The surface our binder covers is built from helices and neighbouring loops, with alanines, valines and leucines lying among acidic and basic side chains. It belongs to a bacterial 4-hydroxy-4-methyl-2-oxoglutarate aldolase.

Here is the target: MNSPATADLCDAFADEARVMRVELRDYGGLNAFHGPVRTVHCLNDNSRVAECLRGPGQGAVLVVDGGGSRECALVGDQLGAAAVANGWAGVVVNGCVRDRAVLGELRLGVRALGTNPRRSEKRGAGEVDVSVQIGEVEVRRGDWIYVDPDGVVVLDRAVMLPS

And here is the starting design, a helical minibinder of 83 residues: DDDEDSEDSEEDEEELERLIYAARILFRRLKKRRKRGSSDEEDDEDVEEMIQLIRIIMQKLRKYPNDPEAQELIDKILSDDKF

The two are predicted to dock like this:
């Protein structure tokens, strides 16, 4: 099933659709993607991001609340390749990524605030599958996220639009 | 003589392409790390993570035994002494 357009989701589910109010840039090889949500909350330490992406994705989107930090990258080409290998649909990062030329070649959704060539700490910090807030939207494990060139929509369940 | 034991589809072809490309990226990165000759324990952990990821990808690529590109990549990786 192709990813539904976020504009159509907003028309069909106007009272339910929550739109992230943040500028996220497209760094991946897929400009539209969706899936069930997994979350990470962290600051300048990608230990939990790596833990998730090295595990089975089962079509999920990892939503990473990096606090909006631009001090380092939380995802690079190695974790991008891991996400592909493990069946993740994509990552949405309130923070930075690196290796953008390689990320753009992967069949993976990647949205982030920007890039930074500096890697993060790896000291085991962060929390997995906690509620996070990005762009004025609360995002929880079990939500469904839809991403395309018009933006990011979160719903509390999977939906399909009539073709 | 092998019976066809997998279904070809647009999703299977896309998965195969994703897996091949990811393996090539990781294998290229692995070779770069070893050429530097690093002895740091943190670098050793990164190398082990790449090896584990490449092994996972090879396992998935074995689902496509009749694809010559996938099998050539597996053979190339297995000729490396880390695998």

Every structure and every verdict on binding comes from modelling the interface, so these are predictions rather than measurements. Mutations are always in the binder, and we compare each round with the running best, which begins as the starting design.

## Round 1

We begin with L26Q and R33T, both in helix 1, and get a predicted loss. Neither the start nor the variant can be placed reliably on the target, so we have no contacts to compare. We keep the start.

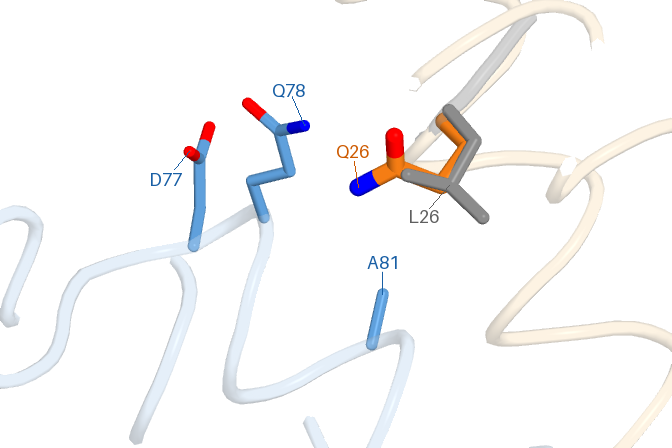
L26Q near the target's Asp77, Gln78 and Ala81, with the old side chain gray, the new one orange and target residues blue. These views use one predicted model apiece and draw its polar contacts as dashes; some don't hold up in repeat predictions, and the text doesn't count them.

## Round 2

R18K and A22D in helix 1, with L53V in helix 2, give a predicted loss. Together they swap one base for another, add an acid and shorten a hydrophobic side chain. The placement remains uncertain, and we cannot say which change matters.

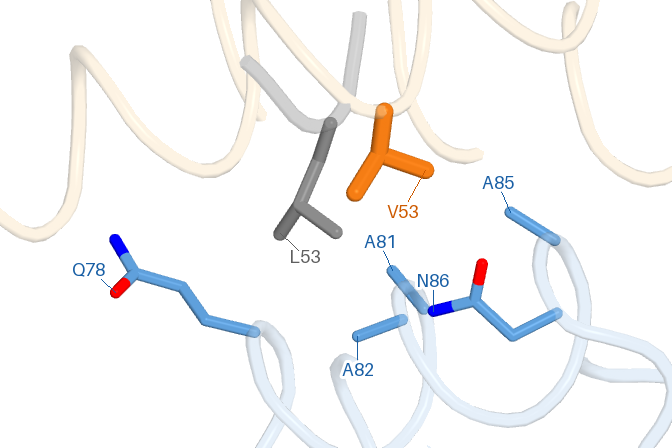
L53V with the target's Gln78, Ala81, Ala82, Ala85 and Asn86.

## Round 3

I57L, in helix 2, leaves predicted binding about level. Moving the side chain's branch point does not settle the binder on the target, and Ile57 stays.

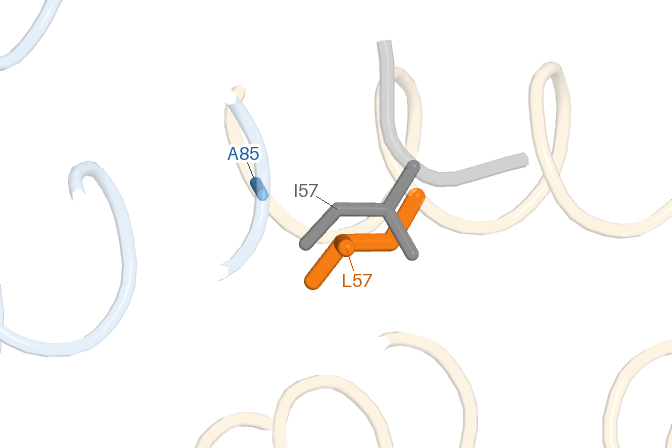
I57L beside the target's Ala85.

## Round 4

For E14R and R18W in helix 1 and E49I in helix 2, the result is a predicted loss. One charge is reversed and two give way to hydrophobic groups, but there is still no dependable interface to interpret.

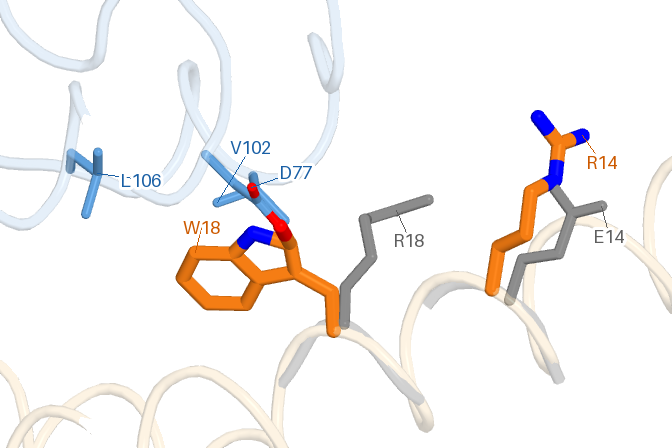
R18W and E14R with the target's Asp77, Val102 and Leu106, the old binder laid onto the new pose.

## Round 5

R18I, L19M and L26I, all in helix 1, bring a predicted loss, with the docking unresolved. Every variant replacing the binder's Arg18 so far has fallen behind, though always with other mutations alongside.

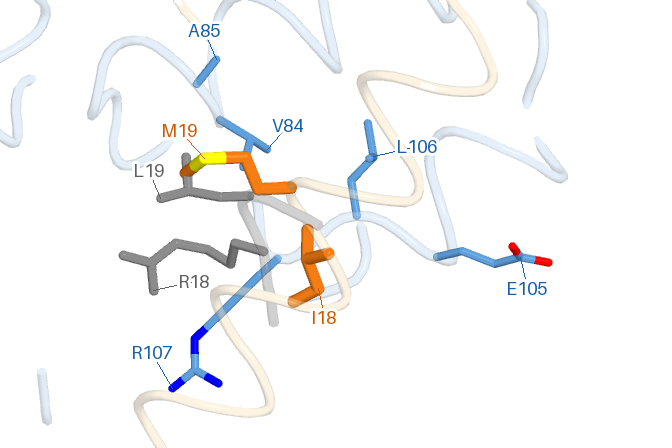
R18I and L19M near the target's Val84, Ala85, Glu105, Leu106 and Arg107.

## Round 6

Now take A22I in helix 1, with I56T and K60F in helix 2: a predicted loss. Hydrophobic bulk arrives at two positions and leaves a third. With no trustworthy pose the cause stays open, and the start remains the running best.

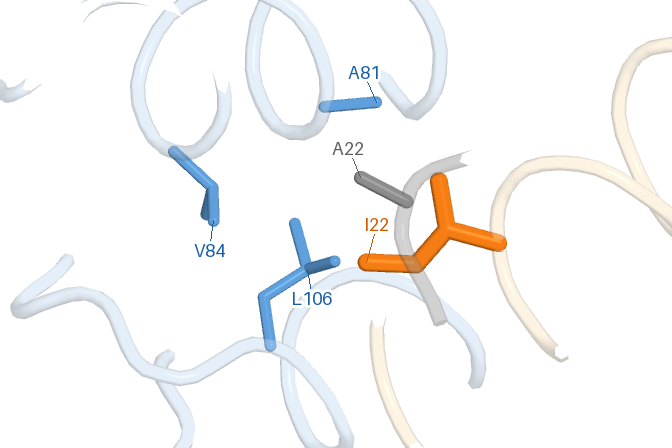
A22I with the target's Ala81, Val84 and Leu106.

## Round 7

I25V, in helix 1, produces a predicted gain. Where the isoleucine design had no clear position, this one docks with Val25 against the target's Val102. The binder's Ala22 meets Val84, its Leu26 meets Ala81, and its Lys60 hydrogen-bonds to the backbone of Ala85.

Valine is isoleucine minus one carbon, so a reasonable inference is that the smaller branched group lets the helix seat against this nonpolar patch. Since it is the only change, I25V earns the credit, and we carry it forward.

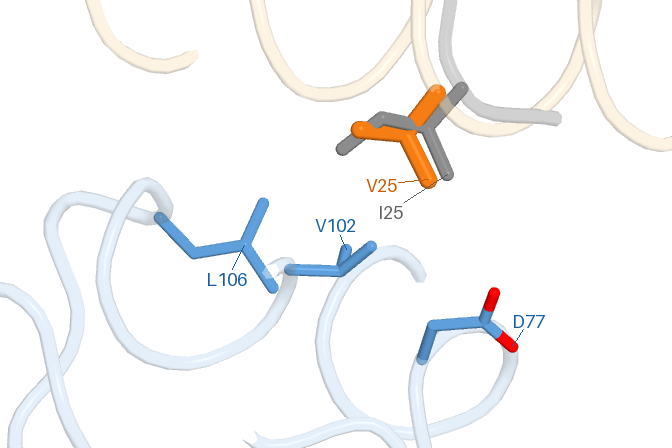
I25V among the target's Asp77, Val102 and Leu106.

## Round 8

A22L, V25M and L26Y together return a predicted loss. These helix 1 positions had rested against the target's Val84, Val102 and Ala81, respectively, and now the binder has no reliable placement. All three side chains grow, so crowding is a plausible cause, and we keep none of them.

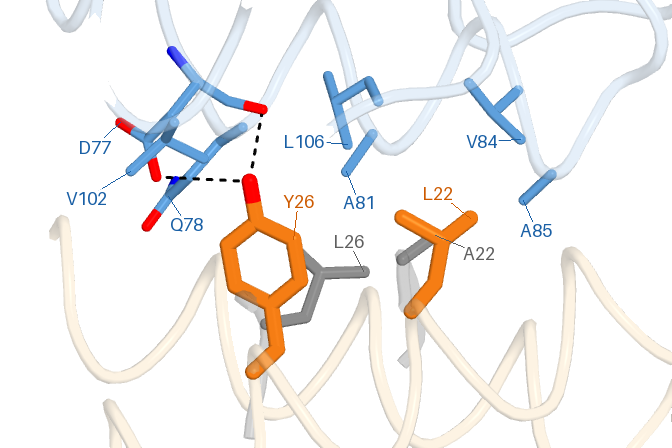
L26Y and A22L facing the target's Asp77, Gln78, Ala81, Val84, Ala85, Val102 and Leu106.

## Round 9

With E14S, V25A and K60H, we see a large predicted loss. Before, the binder's Glu14 grazed the target's Met1 and Arg107, Val25 touched Val102, and Lys60 bonded to the Ala85 backbone. Afterwards, the docking is uncertain. Alanine may be too small to fill valine's place, and histidine may lack lysine's reach, but this round cannot separate them. The I25V design stands.

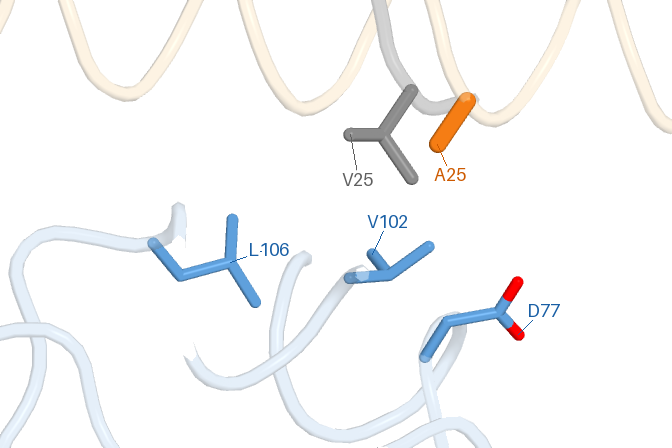
V25A with the target's Asp77, Val102 and Leu106, the variant laid onto the earlier design's pose.

## Round 10

E15F and R36A in helix 1, plus I56L in helix 2, yield a predicted gain. Glu15 had no lasting contact, whereas Phe15 brushes the target's Val84, Ala85 and Gly87. Leu56 keeps isoleucine's light touch on Ala85 and adds one on Asn86. Position 36 stays clear of the target.

Elsewhere, the binder's Glu17 now lies against Arg107, and its Arg18 hydrogen-bonds to the backbones of Trp88 and Arg107. Arginine has the length and the donors to bridge two loops, so these bonds may matter more than the faint new touches. All three mutations enter the running best, with the credit shared.

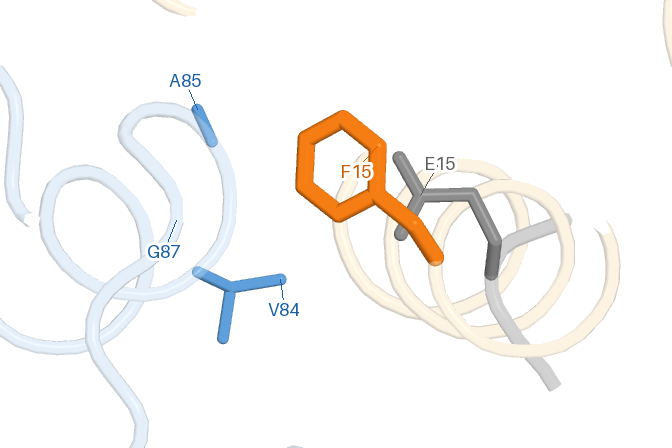
E15F near the target's Val84, Ala85 and Gly87.

## Round 11

Combining E17R, L26M and K60R leads to a large predicted loss. The original side chains lay against the target's Arg107, Ala81 and Ala85, respectively, but the variant cannot be positioned with confidence. Putting one arginine beside another could cause repulsion, though any of the three might contribute. We set the variant aside.

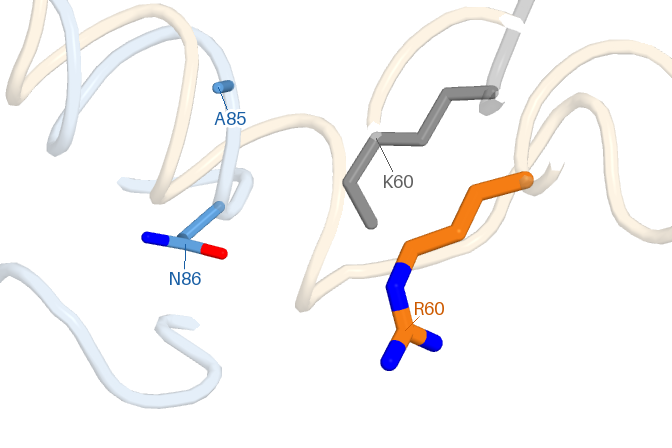
K60R with the target's Ala85 and Asn86, the variant laid onto the earlier design's pose.

## Round 12

E17R on its own is a predicted loss. Arg17 gives up glutamate's contact with the target's Arg107, and the binder shifts. Its Arg18 loses the bond to Trp88, Tyr21 leaves Arg107, and Val25 leaves Leu106, while its Arg29 ends up near the target's similarly charged Arg98. Reversing the charge beside Arg107 seems to disturb the seating of helix 1, so we retain Glu17.

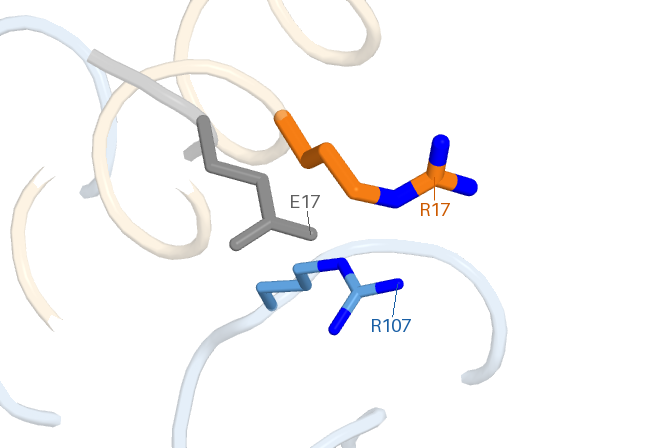
E17R and the target's Arg107.

## Round 13

Next come D3L and K32E in helix 1 and E42Q in helix 2, for a predicted gain. Positions 3 and 32 make no persistent contact before or after. Gln42 still lies against the target's Arg119 but, being neutral, forfeits glutamate's salt bridge. The binder's Glu49 also loses a hydrogen bond to Gln78. These contacts do not explain the improvement, and the three mutations go forward as a set.

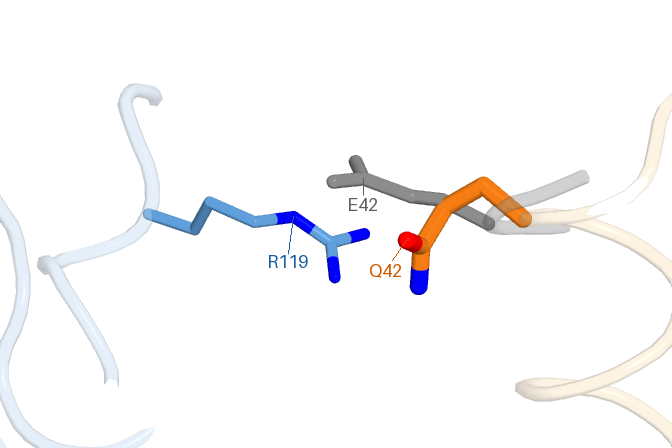
E42Q next to the target's Arg119.

## Round 14

A large predicted loss follows from E17L, A22L and L53R, and the binder adopts a different pose. In the running best, Glu17 forms a salt bridge with the target's Arg107, whereas Leu17 lands on Ser69. Position 22 comes away from Val84, and position 53 from Ala81 and Ala82.

Each change has a plausible cost: a broken charge pair, extra bulk, and a charge facing two alanines. We cannot divide the blame, and none is kept.

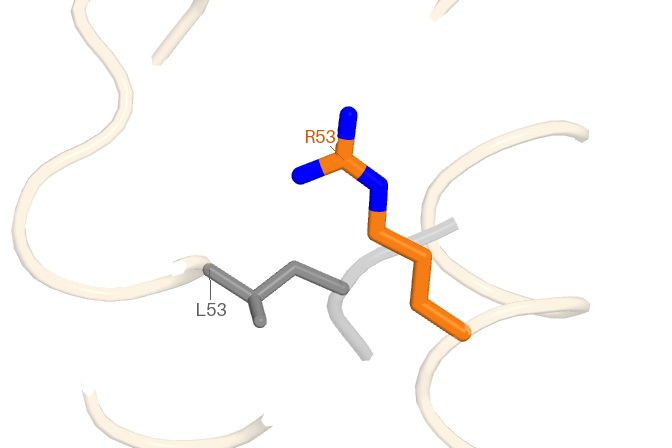
L53R, with the old binder laid onto the new pose and no target residue close enough to draw.

## Round 15

L26M and K60R, this time without E17R, deliver a predicted gain. Leu26 touched the target's Ala81, and the flexible, unbranched Met26 reaches Gln78 as well. Lys60 lay against Ala85, whereas Arg60 hydrogen-bonds to its backbone. The binder's Ile57 loses its contact with Ala85.

Wider packing and the added bond may outweigh that, and we keep both mutations. The contrast with round 11 casts suspicion on E17R, although the background also differs by the round 13 mutations.

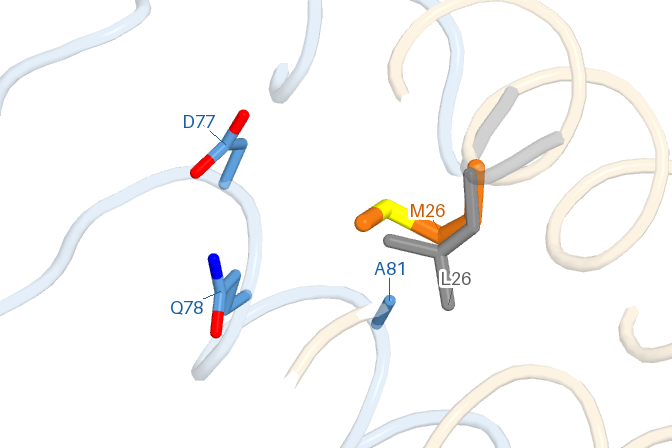
L26M with the target's Asp77, Gln78 and Ala81.

## Round 16

K76E, in helix 3, results in a large predicted loss. Neither side chain holds a contact with the target, yet the binder's Val25 parts from Val102 and Glu105, and its Leu56 from Ala85. The charge reversal may act through the binder's fold or long-range electrostatics, but the contacts do not reveal how. Lys76 stays.

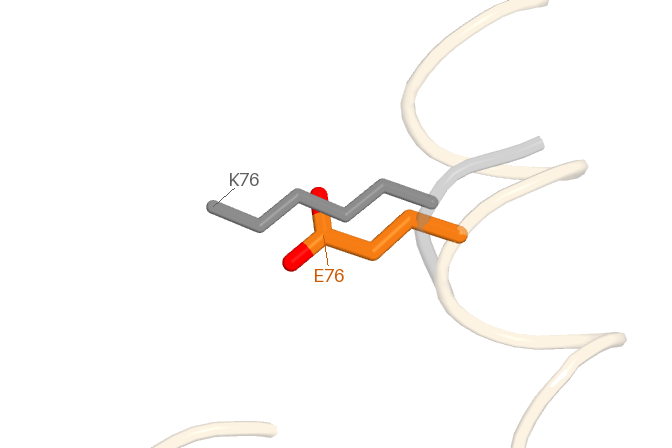
K76E, with no target residue close enough to draw.

## What this target wants

The best design overall comes from round 15 and carries D3L, E15F, I25V, K32E, R36A, E42Q, I56L, L26M and K60R. Its interface is modelled with confidence, and its predicted binding is far better than the start's.

Here is its sequence: DDLEDSEDSEEDEEFLERLIYAARVMFRRLKERRKAGSSDEQDDEDVEEMIQLIRLIMQRLRKYPNDPEAQELIDKILSDDKF

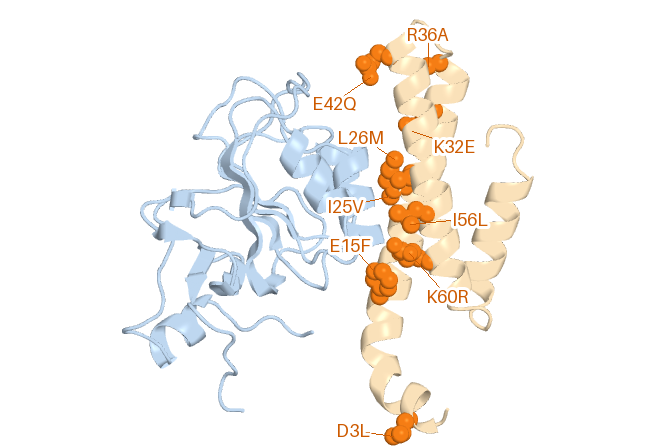
The whole final complex, with the target pale blue, the binder pale orange and side chains that differ from the start as orange spheres.

The predictions favor a closely fitted nonpolar centre on binder helices 1 and 2. The clearest case is valine at 25, against the target's Val102, Glu105 and Leu106. Beside it, a small Ala22 meets Val84 and a flexible Met26 meets Gln78 and Ala81. From helix 2, Met50, Leu53 and Leu56 cover the target helix from Gln78 to Ala85.

Around that centre, they favor long hydrogen-bond donors and complementary charges. The binder's Arg18 bonds to the backbones of Trp88 and Arg107, and its Arg60 to that of Ala85, while its Tyr21 rests against Arg107. Salt bridges join binder Arg28 to target Glu105, Arg29 to Asp77, Asp46 to Arg119 and Glu49 to Arg54, though none is tested alone.

The firmest things to avoid are arginine at binder position 17, near the target's Arg107, and glutamate at 76, away from the interface, since each is a predicted loss by itself. More tentatively, because the evidence comes from combined mutations, the predictions favor keeping Arg18 and avoiding bulk at 22, a size other than valine's at 25, and a charge at 53.